# Fitting a minibinder to an ANTAR domain-containing protein

How does a small protein grip a surface that is partly greasy and partly polar? This site, on an ANTAR domain-containing protein from the Terrabacteria group, spreads leucine, valine and methionine across helices and a loop, beside polar and charged groups. A binder has to cover the former without leaving the latter short of hydrogen bonds.

Target sequence: MDSRVRSHSVAIELADELIELERAAWTEQQEGQLTVETSMRVHAAITAHAEATGQPRAQVEQALKKSVRYPDGPPPR

Starting binder, 79 residues: SAKFTAALVMQAVTGGVSENDVDNIVRRAMRRVVSKKELEELIEELEDALDEAGEVLDKRERRILRRIIRKFKRILAAQ

A model of the two together, with the target as the first chain:
Amino acid sequence: MDSRVRSHSVAIELADELIELERAAWTEQQEGQLTVETSMRVHAAITAHAEATGQPRAQVEQALKKSVRYPDGPPPR
Amino acid sequence: SAKFTAALVMQAVTGGVSENDVDNIVRRAMRRVVSKKELEELIEELEDALDEAGEVLDKRERRILRRIIRKFKRILAAQ
């Protein structure tokens, strides 16, 4: 079975490593410990993932942050 | 702290904000700044971030960050 054809054309794809990086950054932010370095590392990883998968960066970032920060729905204000 | 405040600014800049959000970002950050020294440290952290950004920030993100830094510097000069 050639899964690469289905993967490339269907949906926003998120790697486990990217999810774990965003989760660590979100935890740091909630604890008042977020750093510029961590913020930039997450940003670069999102860019690299979007480029590697041919997915729009904005949609990747939105999907990633939604899945990690708001697993139960939209953010409170 | 200046370091945490800088991290929040960078997160806002990289989160798809527009130039219309610059004044709000500056105002929120200034609520966390409690001294002239802390504002100086914040500016230094952001300038270091801009210098270290390389290709991590695109052209629009760099421009927005430069505008934010400039506004902080104006506030500092008025102190």
């Amino acid at each position: 079975m050639d899964s690469r054809v289905r993967s490339h054309s269907v949906a926003i794809e998120l790697a486990d490593e990217l999810i774990e990086l965003e989760r660590a950054a979100w935890t740091e932010q909630q604890e008042g410990q977020l750093t510029v370095e961590t913020s930039m590392r997450v940003h670069a990883a999102i860019t690299a993932h979007a480029e590697a998968t041919g997915q729009p960066r904005a949609q990747v970032e939105q999907a990633l942050k939604k899945s990690v920060r708001y697993p139960d729905g939209p953010p409170p204000r | 702290s200046a370091k945490f405040t800088a991290a929040l600014v960078m997160q806002a800049v990289t989160g798809g904000v527009s130039e219309n959000d610059v004044d709000n970002i500056v105002r929120r950050a200034m609520r966390r700044v409690v001294s002239k020294k802390e504002l100086e440290e914040l500016i230094e952290e952001l300038e270091d971030a801009l210098d270290e950004a390389g290709e991590v920030l695109d052209k629009r993100e760099r421009r927005i960050l430069r505008r934010i830094i400039r506004k902080f510097k104006r506030i500092l000069a008025a102190q």

All structures and binding effects here came from computational prediction, not from laboratory tests. Each mutant was built from, and compared with, the best design so far, called the parent. Changes always refer to binder residues.

Mutant 1. F4W enlarged a first-helix phenylalanine that rested against target Q29 and loop residues G32, Q33 and L34. The prediction was a far less potent binder than the parent. No reliable bound arrangement emerged, perhaps because tryptophan fitted the loop poorly.

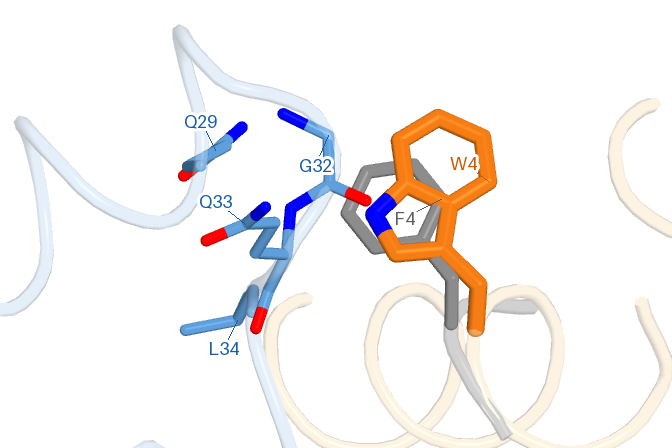
F4W beside target Q29, G32, Q33 and L34, with the old side chain gray, the new one orange and target residues blue. Dashes in these pictures mark polar contacts in a single prediction; only those that persist from model to model count as bonds in the text.

Mutant 2. A6G removed a first-helix methyl group that grazed target V36. Predicted binding was reduced. Glycine made similarly marginal contact, so the cost may have come from its weaker preference for helices.

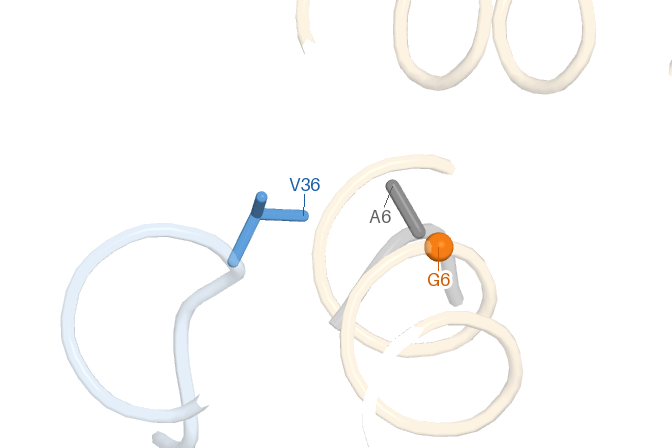
A6G beside target V36.

Mutant 3. L8S/V56M changed a first-helix leucine lying against target Q29, and a third-helix valine that touched target M40 and A44 and hydrogen-bonded to H43 through its backbone. In this mutant, the modelled association was weaker than in the parent. S8 had no stable contact, and M56 lost A44. Binder A53 gained target M40, while binder E61 lost its hydrogen bond to H43. Either change could have been responsible.

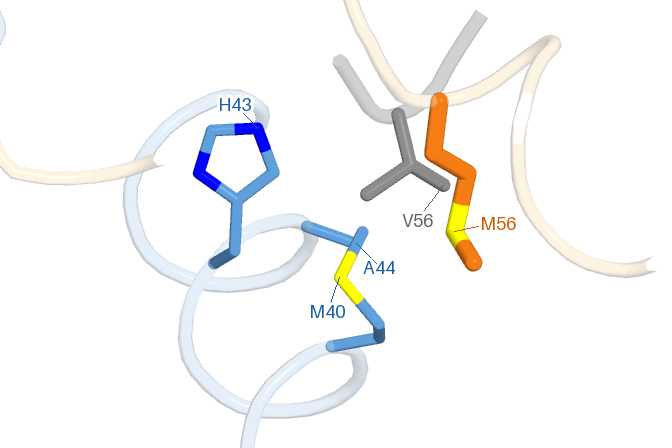
V56M with target M40, H43 and A44.

Mutant 4. L8A, on its own, shortened the leucine against target Q29. It was a large setback for predicted binding. Alanine made no lasting contact, suggesting that leucine's reach mattered.

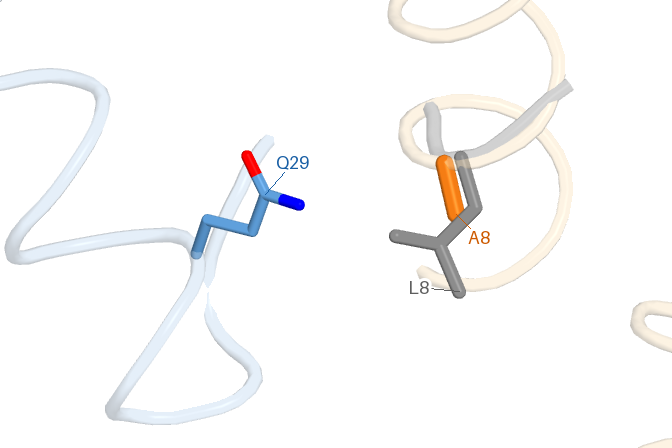
L8A beside target Q29.

Mutant 5. G15S gave a side chain to a loop glycine that only brushed target E61. Put simply, the binder was predicted to stick more tightly, and this mutant became the parent. Serine hydrogen-bonded to target E61 and K65, although binder A7 lost its backbone bond to target S39. A hydroxyl can both donate and accept hydrogen bonds, which probably suited this oppositely charged pair.

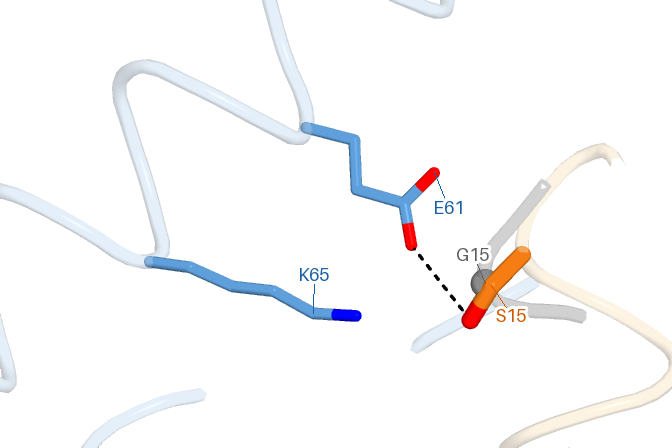
G15S with target E61 and K65.

Mutant 6. A6Q/L8K put long polar side chains in place of the alanine near target V36 and the leucine against target Q29. The pair rendered the binder far less potent in the model. No dependable pose was found. Losing leucine was a plausible cause, given L8A, but glutamine may have contributed.

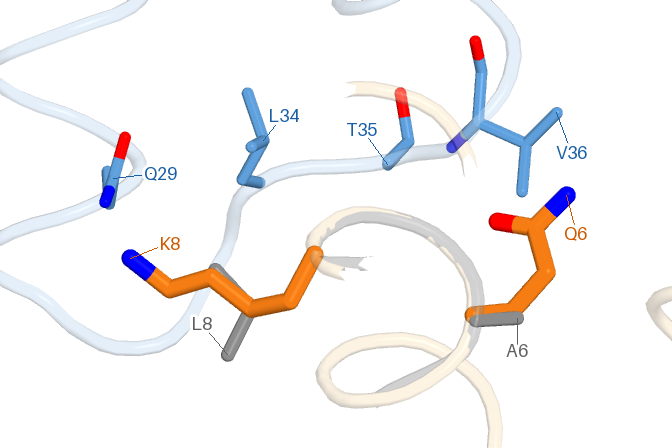
A6Q/L8K laid onto the parent's pose, with target Q29, L34, T35 and V36.

Mutant 7. F4L/Q11K replaced the ring on the target loop and a first-helix glutamine that hydrogen-bonded to target Q29 and, through its backbone, S39. Computed binding was reduced. L4 reached only G32 and L34. K11 kept the Q29 bond and touched L34, but sat near the positive target R69. Lost coverage, charge repulsion or both may have outweighed the return of binder A7's bond to S39.

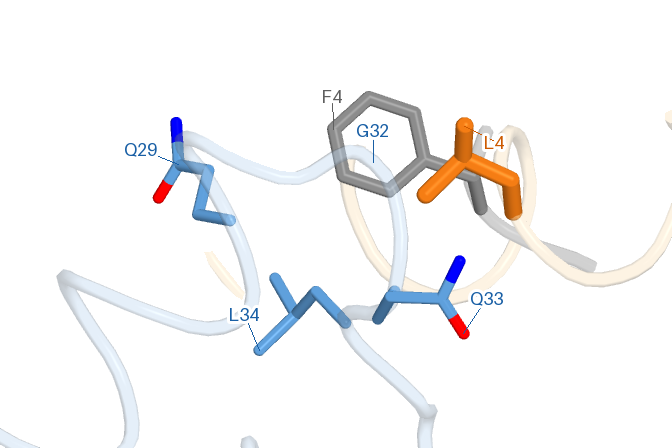
F4L with target Q29, G32, Q33 and L34.

Mutant 8. F4V put a short, branched side chain where phenylalanine spanned target Q29, G32, Q33 and L34. The predicted hold on the target was weaker than the parent's. Binder A7 regained its bond to target S39, but valine touched only G32 and was probably too small to cover the loop.

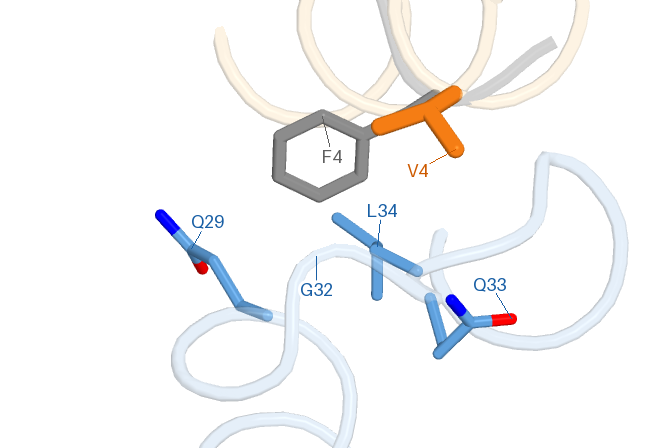
F4V with target Q29, G32, Q33 and L34.

Mutant 9. F4Y added a hydroxyl to that same loop-covering ring. This was a setback for modelled binding. Tyrosine kept the loop contacts and hydrogen-bonded to the backbone of target Q29, and binder A7 again bonded to S39. These contacts did not explain the loss.

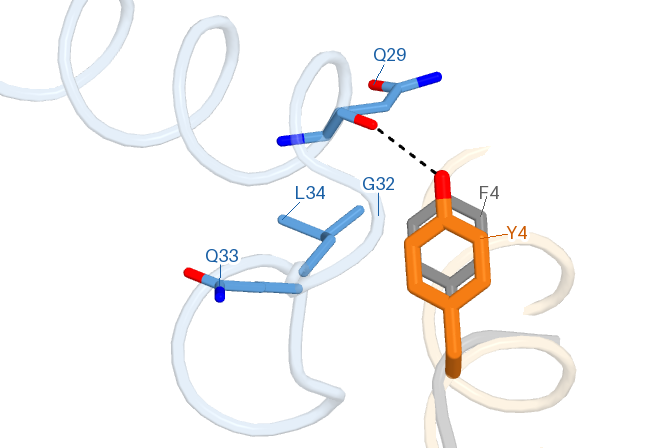
F4Y with target Q29, G32, Q33 and L34.

Mutant 10. A7G/A53Y trimmed a first-helix alanine nestled against target L34, T35 and V36, and enlarged a third-helix alanine at the edge of target M40. The resulting binder was expected to stick more tightly and became the parent. G7 made a backbone hydrogen bond to target S39, while Y53 covered V36 and M40. Binder Q11 gained contact with L34, and binder T14 and L57 with M40, though binder E61 lost its bond to H43. Together, the changes may have let the helices settle more fully over the greasy patch.

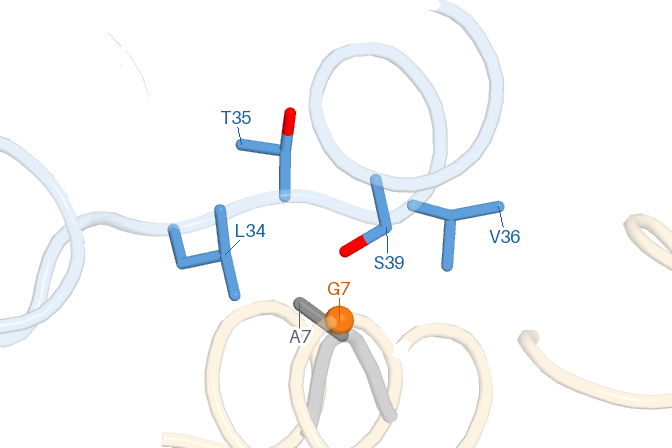
A7G with target L34, T35, V36 and S39.

Mutant 11. F4W/G7A enlarged the ring on target Q29 and the loop, and restored a methyl to the glycine bonded to target S39. Predicted potency fell far below the parent's. W4 touched the loop but not Q29, while A7 kept the S39 bond and contacted L34, T35 and V36. Tryptophan's earlier result made it the likelier culprit, though alanine's share was unresolved.

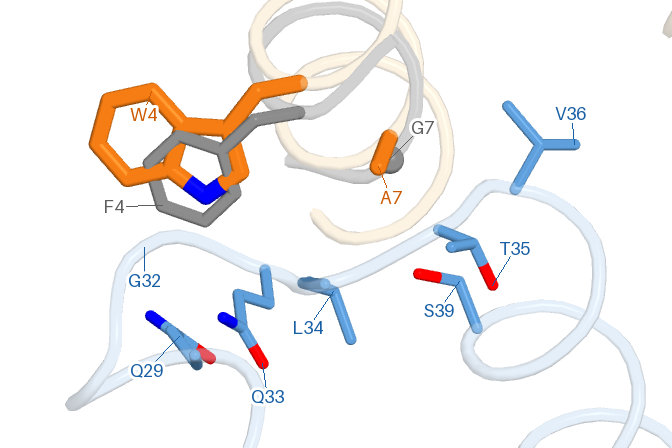
F4W/G7A with target Q29, loop residues G32 to T35, V36 and S39.

Mutant 12. F4Y/G7A altered the same loop-covering ring and S39-bonded glycine. Binding, as modelled, was reduced. Y4 retained the target loop without Q29, and A7 traded the S39 bond for contact with L34, T35 and V36. The milder loss than with F4W/G7A suggested that tyrosine was better tolerated than tryptophan.

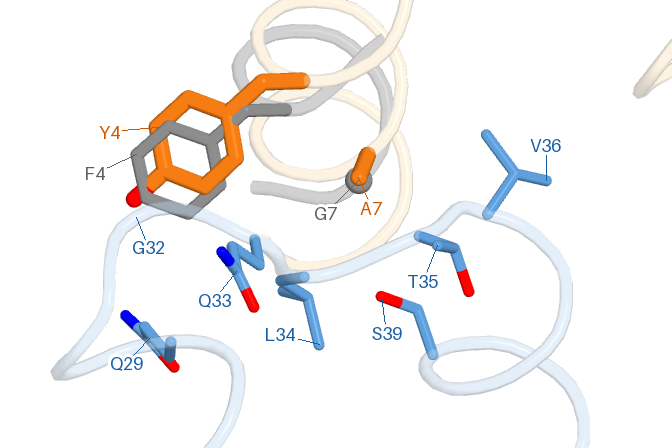
F4Y/G7A with target Q29, loop residues G32 to T35, V36 and S39.

Mutant 13. T14N/Y53E replaced a first-helix threonine touching target M40 and H43, and the tyrosine over target V36 and M40. The computed association was far weaker than in the parent. N14 lost M40 and E53 lost V36. New hydrogen bonds, from N14 to the target S39 backbone and from binder E61 to H43, apparently could not make up for the lost nonpolar contact.

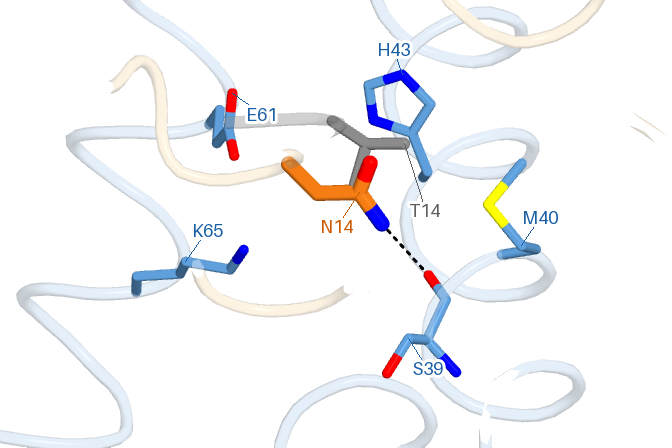
T14N with target S39, M40, H43, E61 and K65.

Mutant 14. V56L/E61Q lengthened the valine that touched target M40 and backbone-bonded to H43, and neutralized a fourth-helix glutamate skimming H43. The pair was an improvement for predicted binding and was carried forward. L56 kept valine's contacts and added target A44, while Q61 stayed peripheral. Leucine's reach may have helped, but so might removing the charge.

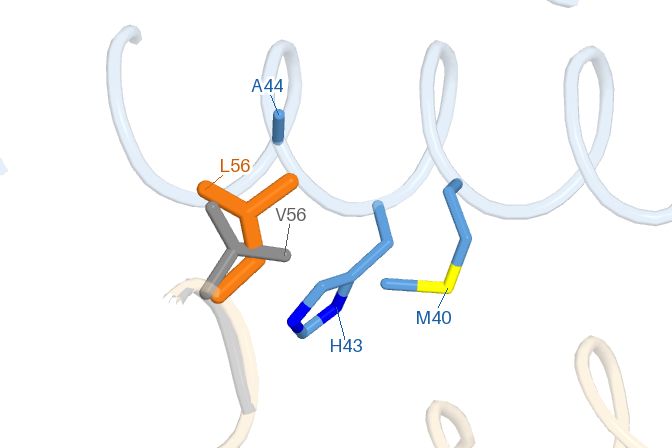
V56L with target M40, H43 and A44.

Mutant 15. G7Y/Q11D changed the glycine bonded to target S39 and the glutamine that bonded to target Q29 and touched L34. In short, the binder was predicted to stick far less tightly. Y7 took over the Q29 bond and spread across L34, T35, V36 and S39, while D11 only grazed S39 and K65. Binder L8, M10 and S15 lost their links to target Q29, M40 and E61, respectively. Tyrosine may have wedged the helix away, and aspartate may have been too short to replace glutamine.

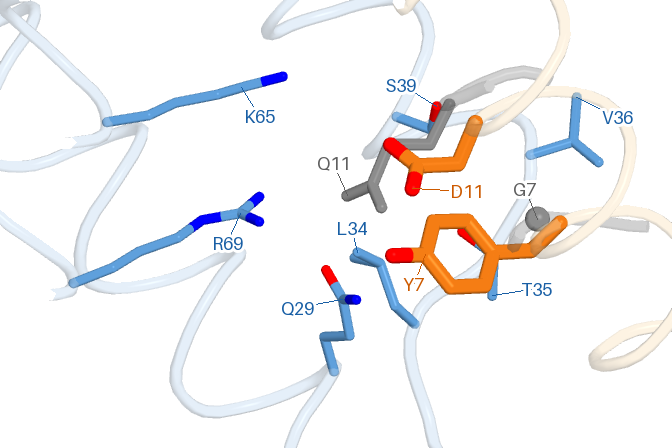
G7Y/Q11D with target Q29, L34, T35, V36, S39, K65 and R69.

Mutant 16. F4M/A6T replaced the ring on target G32, Q33 and L34 and the alanine just within reach of target V36. This was a large setback in the prediction. M4 held only G32, while T6 leaned on V36. Reduced loop coverage and threonine's modest helix preference could both have contributed.

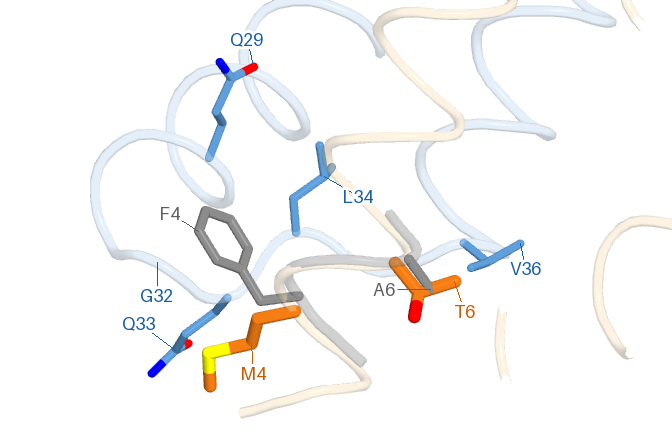
F4M/A6T with target Q29, G32, Q33, L34 and V36.

The best design overall was mutant 14, carrying A7G/G15S/A53Y/V56L/E61Q. It was predicted to bind far better than the starting design, with a confidently modelled interface.

Final sequence: SAKFTAGLVMQAVTSGVSENDVDNIVRRAMRRVVSKKELEELIEELEDALDEYGELLDKRQRRILRRIIRKFKRILAAQ

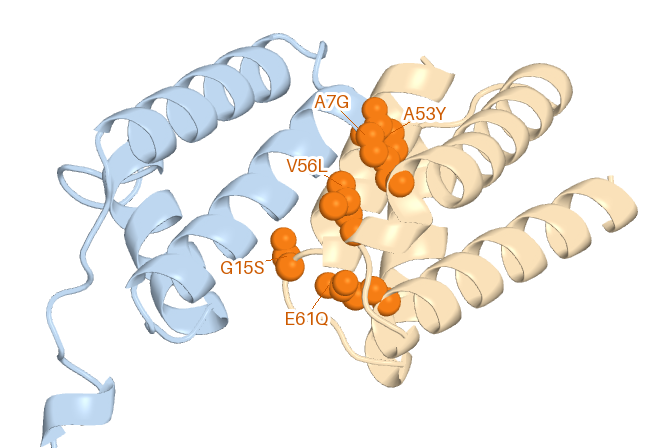
The final complex, with the target pale blue, the binder pale orange and side chains that differ from the start as orange spheres.

What did this target want? Along the binder's first helix, the predictions favored phenylalanine at position 4 over the target loop, leucine at 8 against target Q29, and glutamine at 11 hydrogen-bonding to that same residue. Just beyond the helix, they favored a small hydroxyl at 15 to engage target E61 and K65.

They also favored broad nonpolar cover of target V36, M40 and A44, shared among binder M10, T14, A49, Y53, L56 and L57. Glycine at 7 with tyrosine at 53, and leucine at 56 with glutamine at 61, were supported only as pairs.

The predictions argued against every tested replacement of F4, shortening L8, and glycine at 6. On the less direct evidence of paired changes, they also disfavored bulk at 7, charge at 8 or 11, and more polar residues at 14 and 53.